Researcher: The target is a RING-type E3 ubiquitin transferase from Aspergillus: MGDGRPDAKESSEMTIKLECKICMSQLVDTVIIPCGHAVLCQWCADLHIPATKSDPTRPVKKVNCPICRAVVMGKYRIFLT

The starting minibinder is: PPIKLLKRIKRKLVKFLTKLWEQGREIGSDNPNEAAEEFENEFLDTPEEREAFREILRRSGGSFNRFILVILTYFP

Modeller: Every structure and binding outcome here is a computational prediction, and none comes from an assay.

Researcher: Would ordering R66W with L72F give me a better binder than I have now?

Modeller: No, it is predicted to be far worse. In binder helix 4, R66 only grazes target I16 and L80, while L72 rests against target V31 and A38. The mutant has no reliable placement. Phenylalanine may be too bulky there, but either mutation could be responsible.

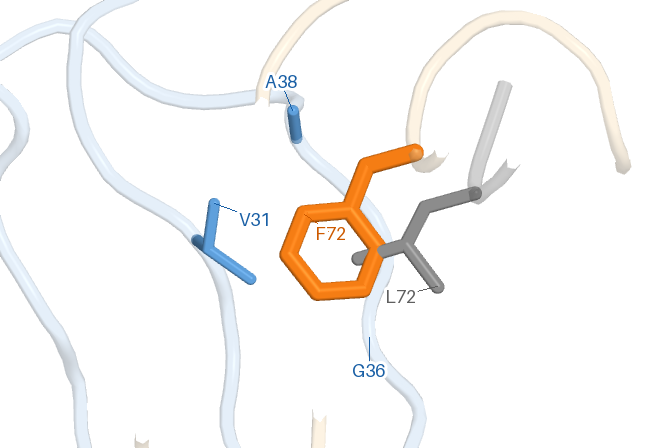
L72F near target V31, G36 and A38, with the old side chain gray, the new one orange and target residues blue. Dashes in these pictures mark polar contacts in a single prediction; the text counts only contacts that most of the models share.

Researcher: True or false: with L69A, the binder no longer binds as well as the parent sequence.

Modeller: True, it is predicted to bind less well. L69, in helix 4, lies against target I78 and L80, and with alanine the binding mode becomes uncertain. A methyl group probably cannot cover that hydrophobic patch.

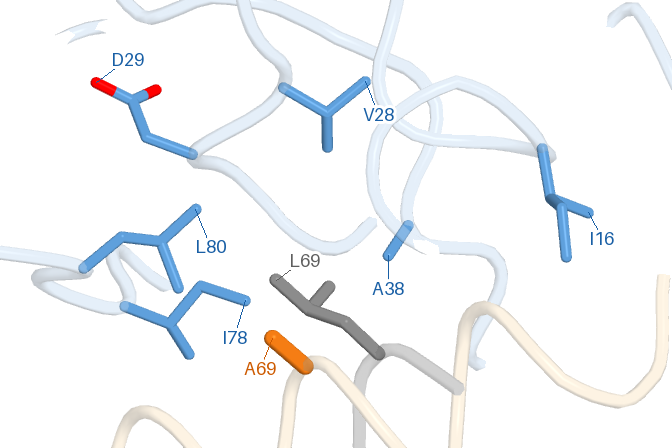
L69A, with target V28, D29, I78 and L80.

Researcher: Is L17F with L69K likely to hurt the interaction?

Modeller: Yes, it is expected to hurt. L17, in helix 1, meets target Y76, and L69 meets target I78 and L80; no clear arrangement replaces these contacts. Lysine's charge may suit that nonpolar surface poorly, though the larger ring at 17 could also matter.

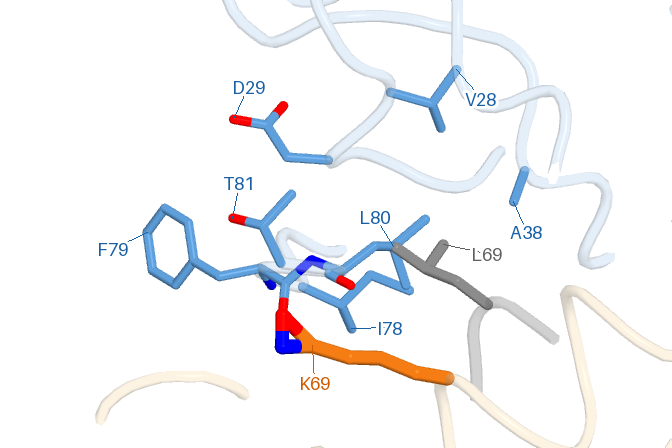
L69K, with target D29, I78, F79 and L80.

Researcher: Would L17A with E22L give me a better binder?

Modeller: No, a far worse one in the prediction. These helix 1 positions originally touch target Y76 and P56, respectively, and the mutant cannot be placed with confidence. Lost cover for the tyrosine is plausible, but this pair does not separate the two effects.

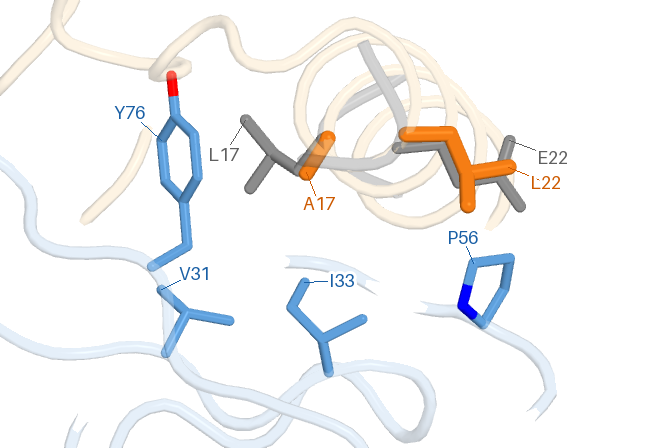
L17A and E22L laid onto the parent pose, with target V31, I33, P56 and Y76.

Researcher: True or false: I68K with P76E weakens binding.

Modeller: True, predicted binding is much weaker. I68, in helix 4, leans on target I78, while the binder's terminal P76 only brushes target H37 and I67. No dependable complex emerges. Both mutations add charge, and I suspect lysine beside target I78 is costly, though it is not isolated.

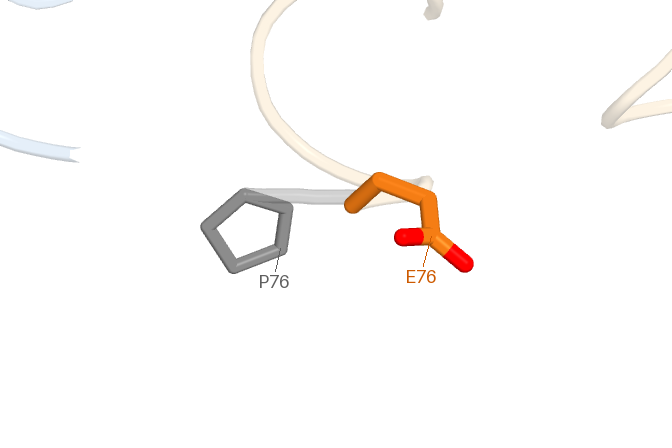
P76E laid onto the parent pose, with no target residue close enough to draw.

Researcher: Is L17A alone likely to hurt?

Modeller: Yes, the predicted loss is large. Where leucine meets target Y76, alanine leaves no well-defined binding mode. The position apparently needs enough nonpolar bulk to reach the ring, and removing it is damaging even without E22L.

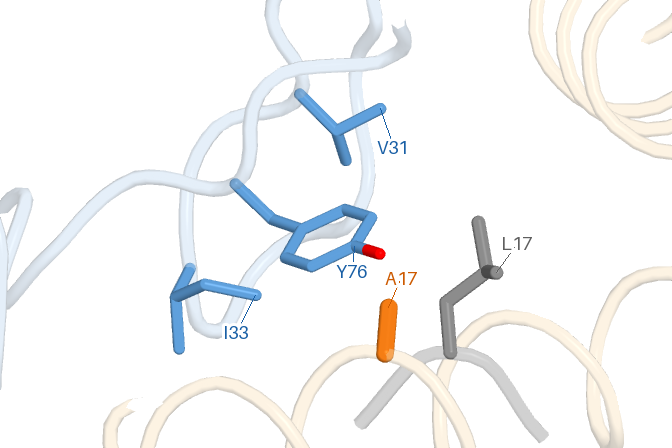
L17A, with target V31, I33 and Y76.

Researcher: Would ordering L17P with T18V improve on the parent sequence?

Modeller: No, the modelled binder is far worse. L17 and T18 sit against target Y76 and I33, respectively, and the mutant's contacts are unresolved. Proline lacks the backbone NH that a helix uses for hydrogen bonding, so it may distort helix 1. Valine's share is unknown.

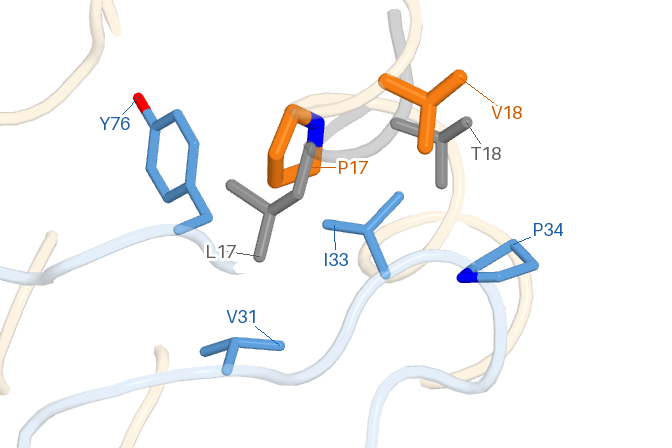
L17P and T18V laid onto the parent pose, with target V31, I33, P34 and Y76.

Researcher: True or false: N65D binds less well than the parent sequence.

Modeller: True, according to the prediction. In helix 4, both residues contact target I78 and hydrogen-bond to the backbone of target F79. Elsewhere, binder I27 loses its backbone hydrogen bond to target Y76, and binder W21 and L72 part from target P56 and A38. The new charge may disturb the overall fit, but the local contacts do not explain the loss.

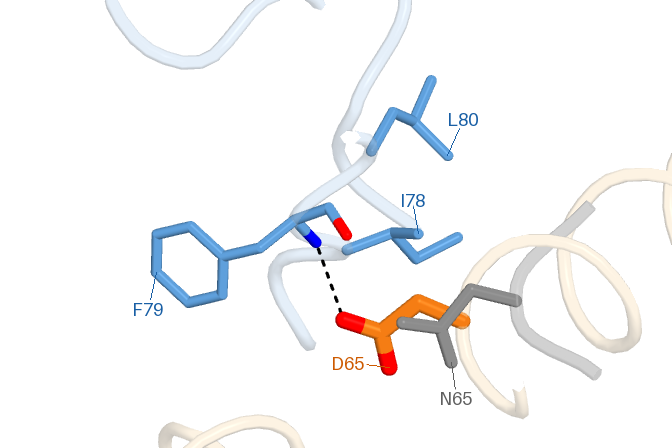
N65D, with target I78, F79 and L80.

Researcher: Could you tell me whether L17K with G61N is likely to hurt?

Modeller: Yes, it is predicted to hurt badly, and no convincing pose remains. G61, in a binder loop, has no lasting target contact. That points toward position 17, where a charged chain replaces the leucine against target Y76, although losing glycine could also strain the loop.

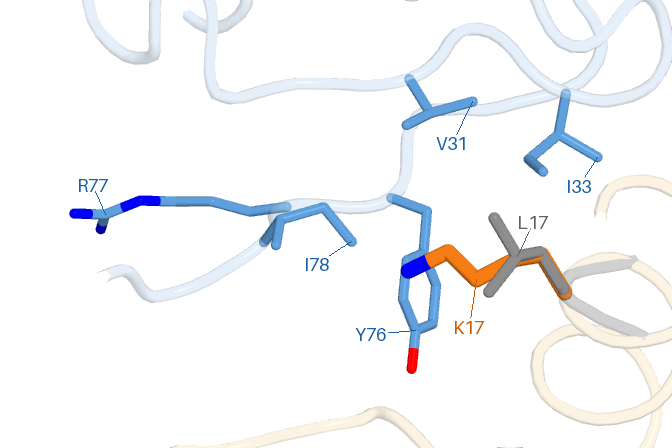
L17K laid onto the parent pose, with target V31, I33, Y76 and R77.

Researcher: Would L69Q with L72I give me a better binder?

Modeller: No, it is computed to be worse. These helix 4 leucines cover target I78 and L80, and V31 and A38, respectively; the mutant's placement is unclear. Glutamine adds polarity and isoleucine branches closer to the backbone, and either might spoil the fit.

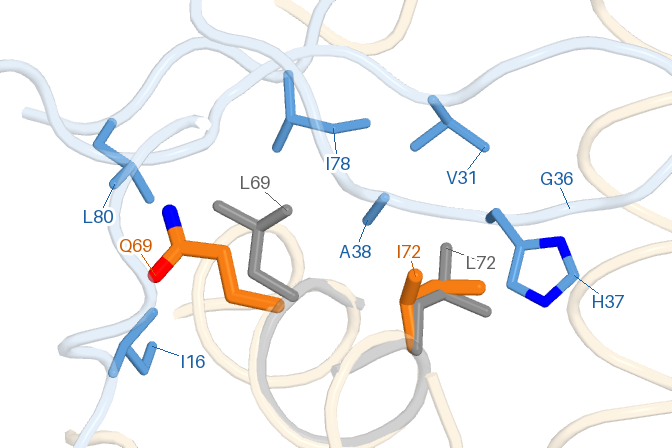
L69Q and L72I laid onto the parent pose, with target V31, A38, I78 and L80.

Researcher: True or false: W21N weakens binding.

Modeller: True, weaker binding is predicted. W21, in helix 1, spreads across target I33, D55, P56, M73 and G74. With asparagine, the binder has no settled position. A small polar amide probably cannot replace that broad ring surface.

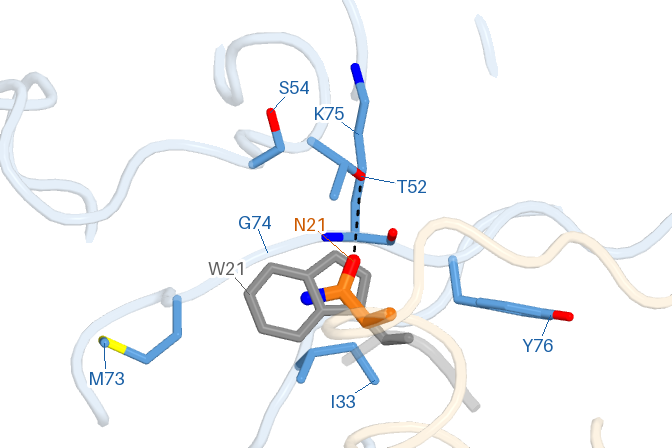
W21N, with target I33, M73, G74 and Y76.

Researcher: Is S60N with T73N likely to hurt the interaction?

Modeller: No, it is predicted to help, and this mutant becomes the parent sequence. In helix 4, T73 touches target L18, whereas N73 hydrogen-bonds to the backbone of target A38. Binder W21 trades target P56 for Y76, and binder R25 gains a backbone hydrogen bond to that tyrosine. Position 60, in helix 3, has no steady contact either way, so the longer reach of the amide at 73 is the likelier cause, though unproven.

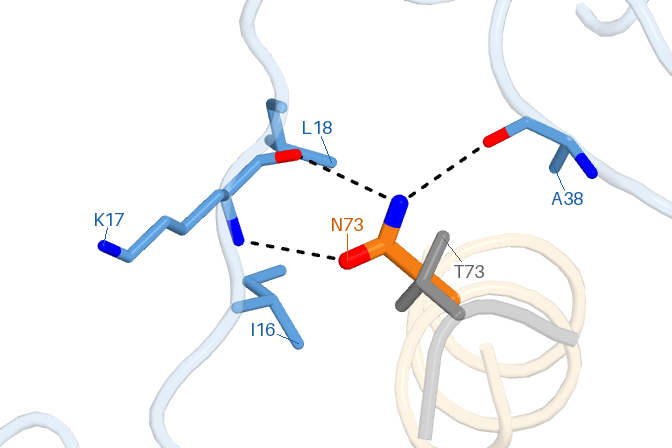
T73N, with target I16, K17, L18 and A38.

Researcher: Would ordering K4S give me a better binder?

Modeller: No, an equivalent one is predicted, so it is not kept. Neither lysine nor serine at this helix 1 position steadily engages the target, which fits the lack of change.

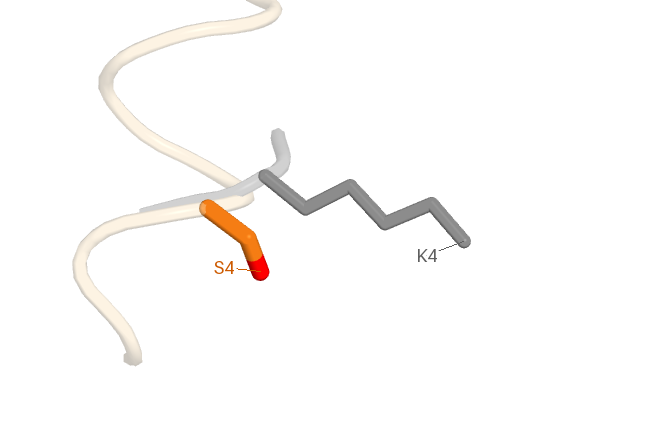
K4S, with no target residue close enough to draw.

Researcher: True or false: with I56G, the binder falls short of the parent sequence.

Modeller: False; it is predicted to bind better, and I56G is carried forward. Neither residue at this helix 3 position holds a target contact. Binder L69 gains target D29, while binder L72 loses target A38. The helices may settle differently, but the contacts do not really explain the gain.

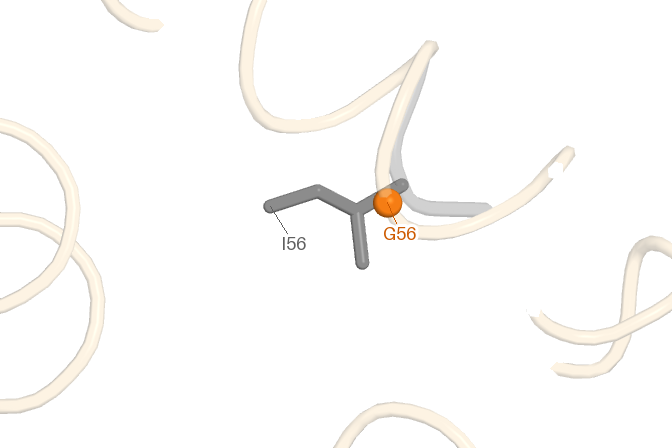
I56G, with no target residue near enough to show.

Researcher: Is W21K with R66E likely to hurt?

Modeller: Yes, it is expected to. W21 covers target I33, M73, G74 and Y76. Lysine keeps the latter two and hydrogen-bonds to the backbone of target K75. Binder position 66 stays marginal, skimming target L80 and now T15. Binder E26 also gains target F79, and binder P76 a backbone hydrogen bond to target H37. These additions may not repay the lost hydrophobic contacts, though R66E could contribute.

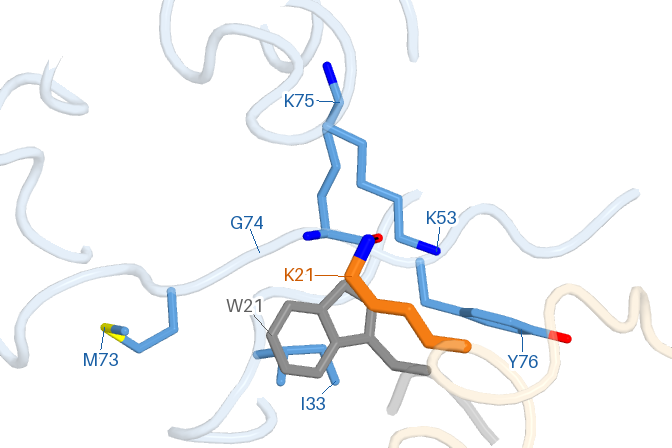
W21K, with target I33, M73, G74, K75 and Y76.

Researcher: Would V14S with T18F improve on what I have?

Modeller: No, the prediction is far worse. In helix 1, V14 nestles against target G36, and T18 now just brushes target I33 and P34. The mutant has no trustworthy pose. Serine may give up a snug nonpolar contact, or phenylalanine may crowd the surface.

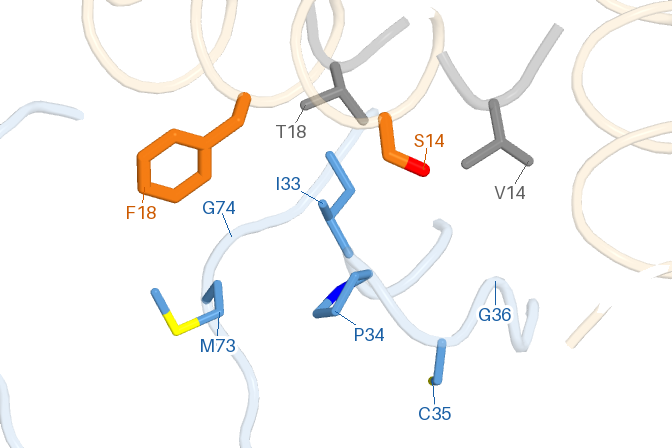
V14S and T18F, with target I33, P34, C35 and G36.

Researcher: True or false: L17V with P76L binds less well than the parent sequence.

Modeller: False; modelled binding improves, and both mutations are kept. V17 preserves the contacts that L17 has by now with target V31 and Y76. Where P76 only skims target H37 and I67, leucine settles against both and V39. Binder L72 also gains a backbone-to-backbone hydrogen bond with target A38. The added hydrophobic contact suggests L76 drives the gain, but neither mutation is isolated.

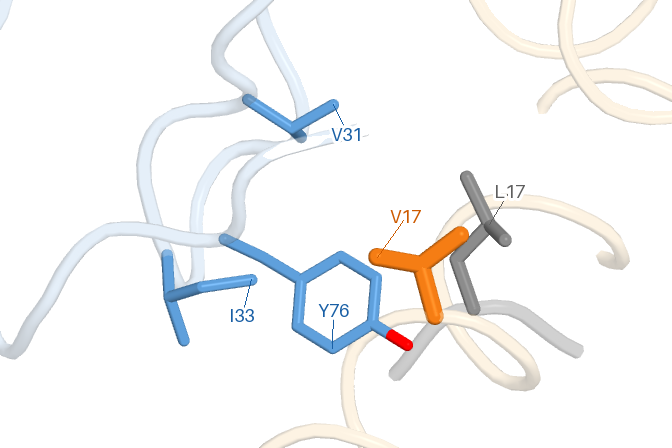
L17V, with target V31, I33 and Y76.

Researcher: Could you tell me whether V17E with E26A is likely to hurt?

Modeller: Yes, a large loss is predicted, with no credible bound arrangement. V17 lies against target V31 and Y76, while binder loop residue E26 scarcely reaches that tyrosine. Burying a carboxylate at 17 is the likelier problem, echoing the mutant with lysine there.

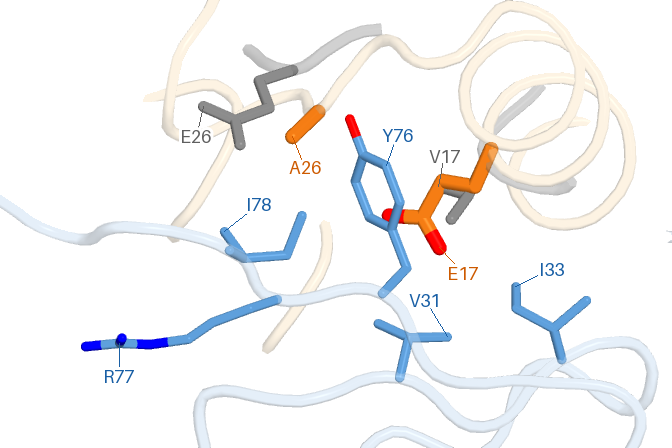
V17E and E26A laid onto the parent pose, with target V31, I33, Y76 and R77.

Researcher: Would ordering L69F with Y74F give me a better binder?

Modeller: No, it is predicted to be far worse. L69 contacts target V28, D29, I78 and L80; phenylalanine exchanges D29 for L18. In the binder's final loop, Y74 touches target I16, but F74 has no steady partner. The binder shifts, losing its W21 and R25 contacts with target Y76 and its L72 hydrogen bond with target A38. Extra bulk at 69 may push it aside, or the missing hydroxyl at 74 may matter.

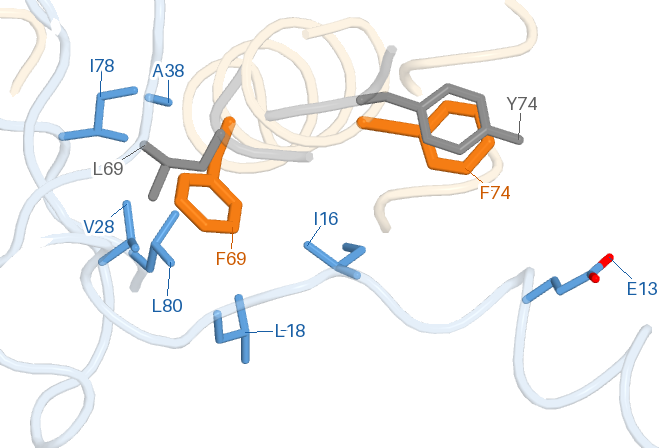
L69F and Y74F, with target I16, L18, V28, I78 and L80.

Researcher: Which design is best overall?

Modeller: The one carrying L17V, I56G, S60N, T73N and P76L, predicted to bind far better than the start, with a confidently modelled interface: PPIKLLKRIKRKLVKFVTKLWEQGREIGSDNPNEAAEEFENEFLDTPEEREAFREGLRRNGGSFNRFILVILNYFL

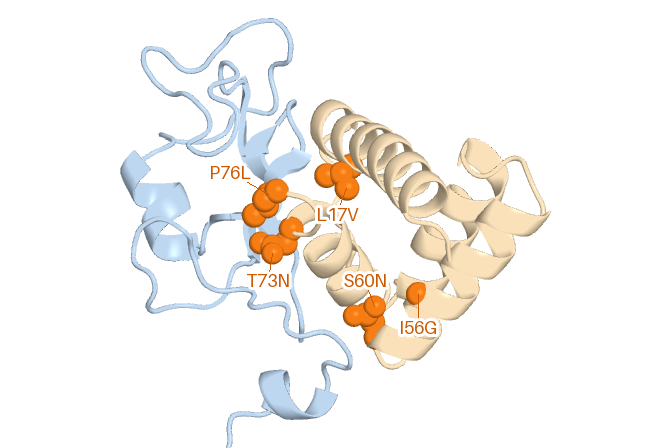
The final complex, with the target pale blue, the binder pale orange and side chains that differ from the start as orange spheres.

Researcher: What does this target want from a binder?

Modeller: The predictions favor hydrophobic cover of its strands by binder helices 1 and 4. In helix 1, that means valine at 14 against target G36, valine or leucine at 17 against target V31 and Y76, and tryptophan at 21 across target I33, M73, G74 and Y76. In helix 4, aliphatic I68, L69 and L72 together cover target V28, V31, I78 and L80, and a terminal leucine extends that cover to target H37, V39 and I67.

They also favor hydrogen bonds involving backbone: binder asparagines 65 and 73 to target F79 and A38, binder R25 and I27 to target Y76, and binder L72 to target A38.

They disfavor alanine at binder positions 17 or 69, asparagine at 21 and aspartate at 65. Less certainly, since those mutations come in pairs, they argue against charge at 17, 21, 68 or 69, proline at 17, and phenylalanine at 17, 18, 69 or 72.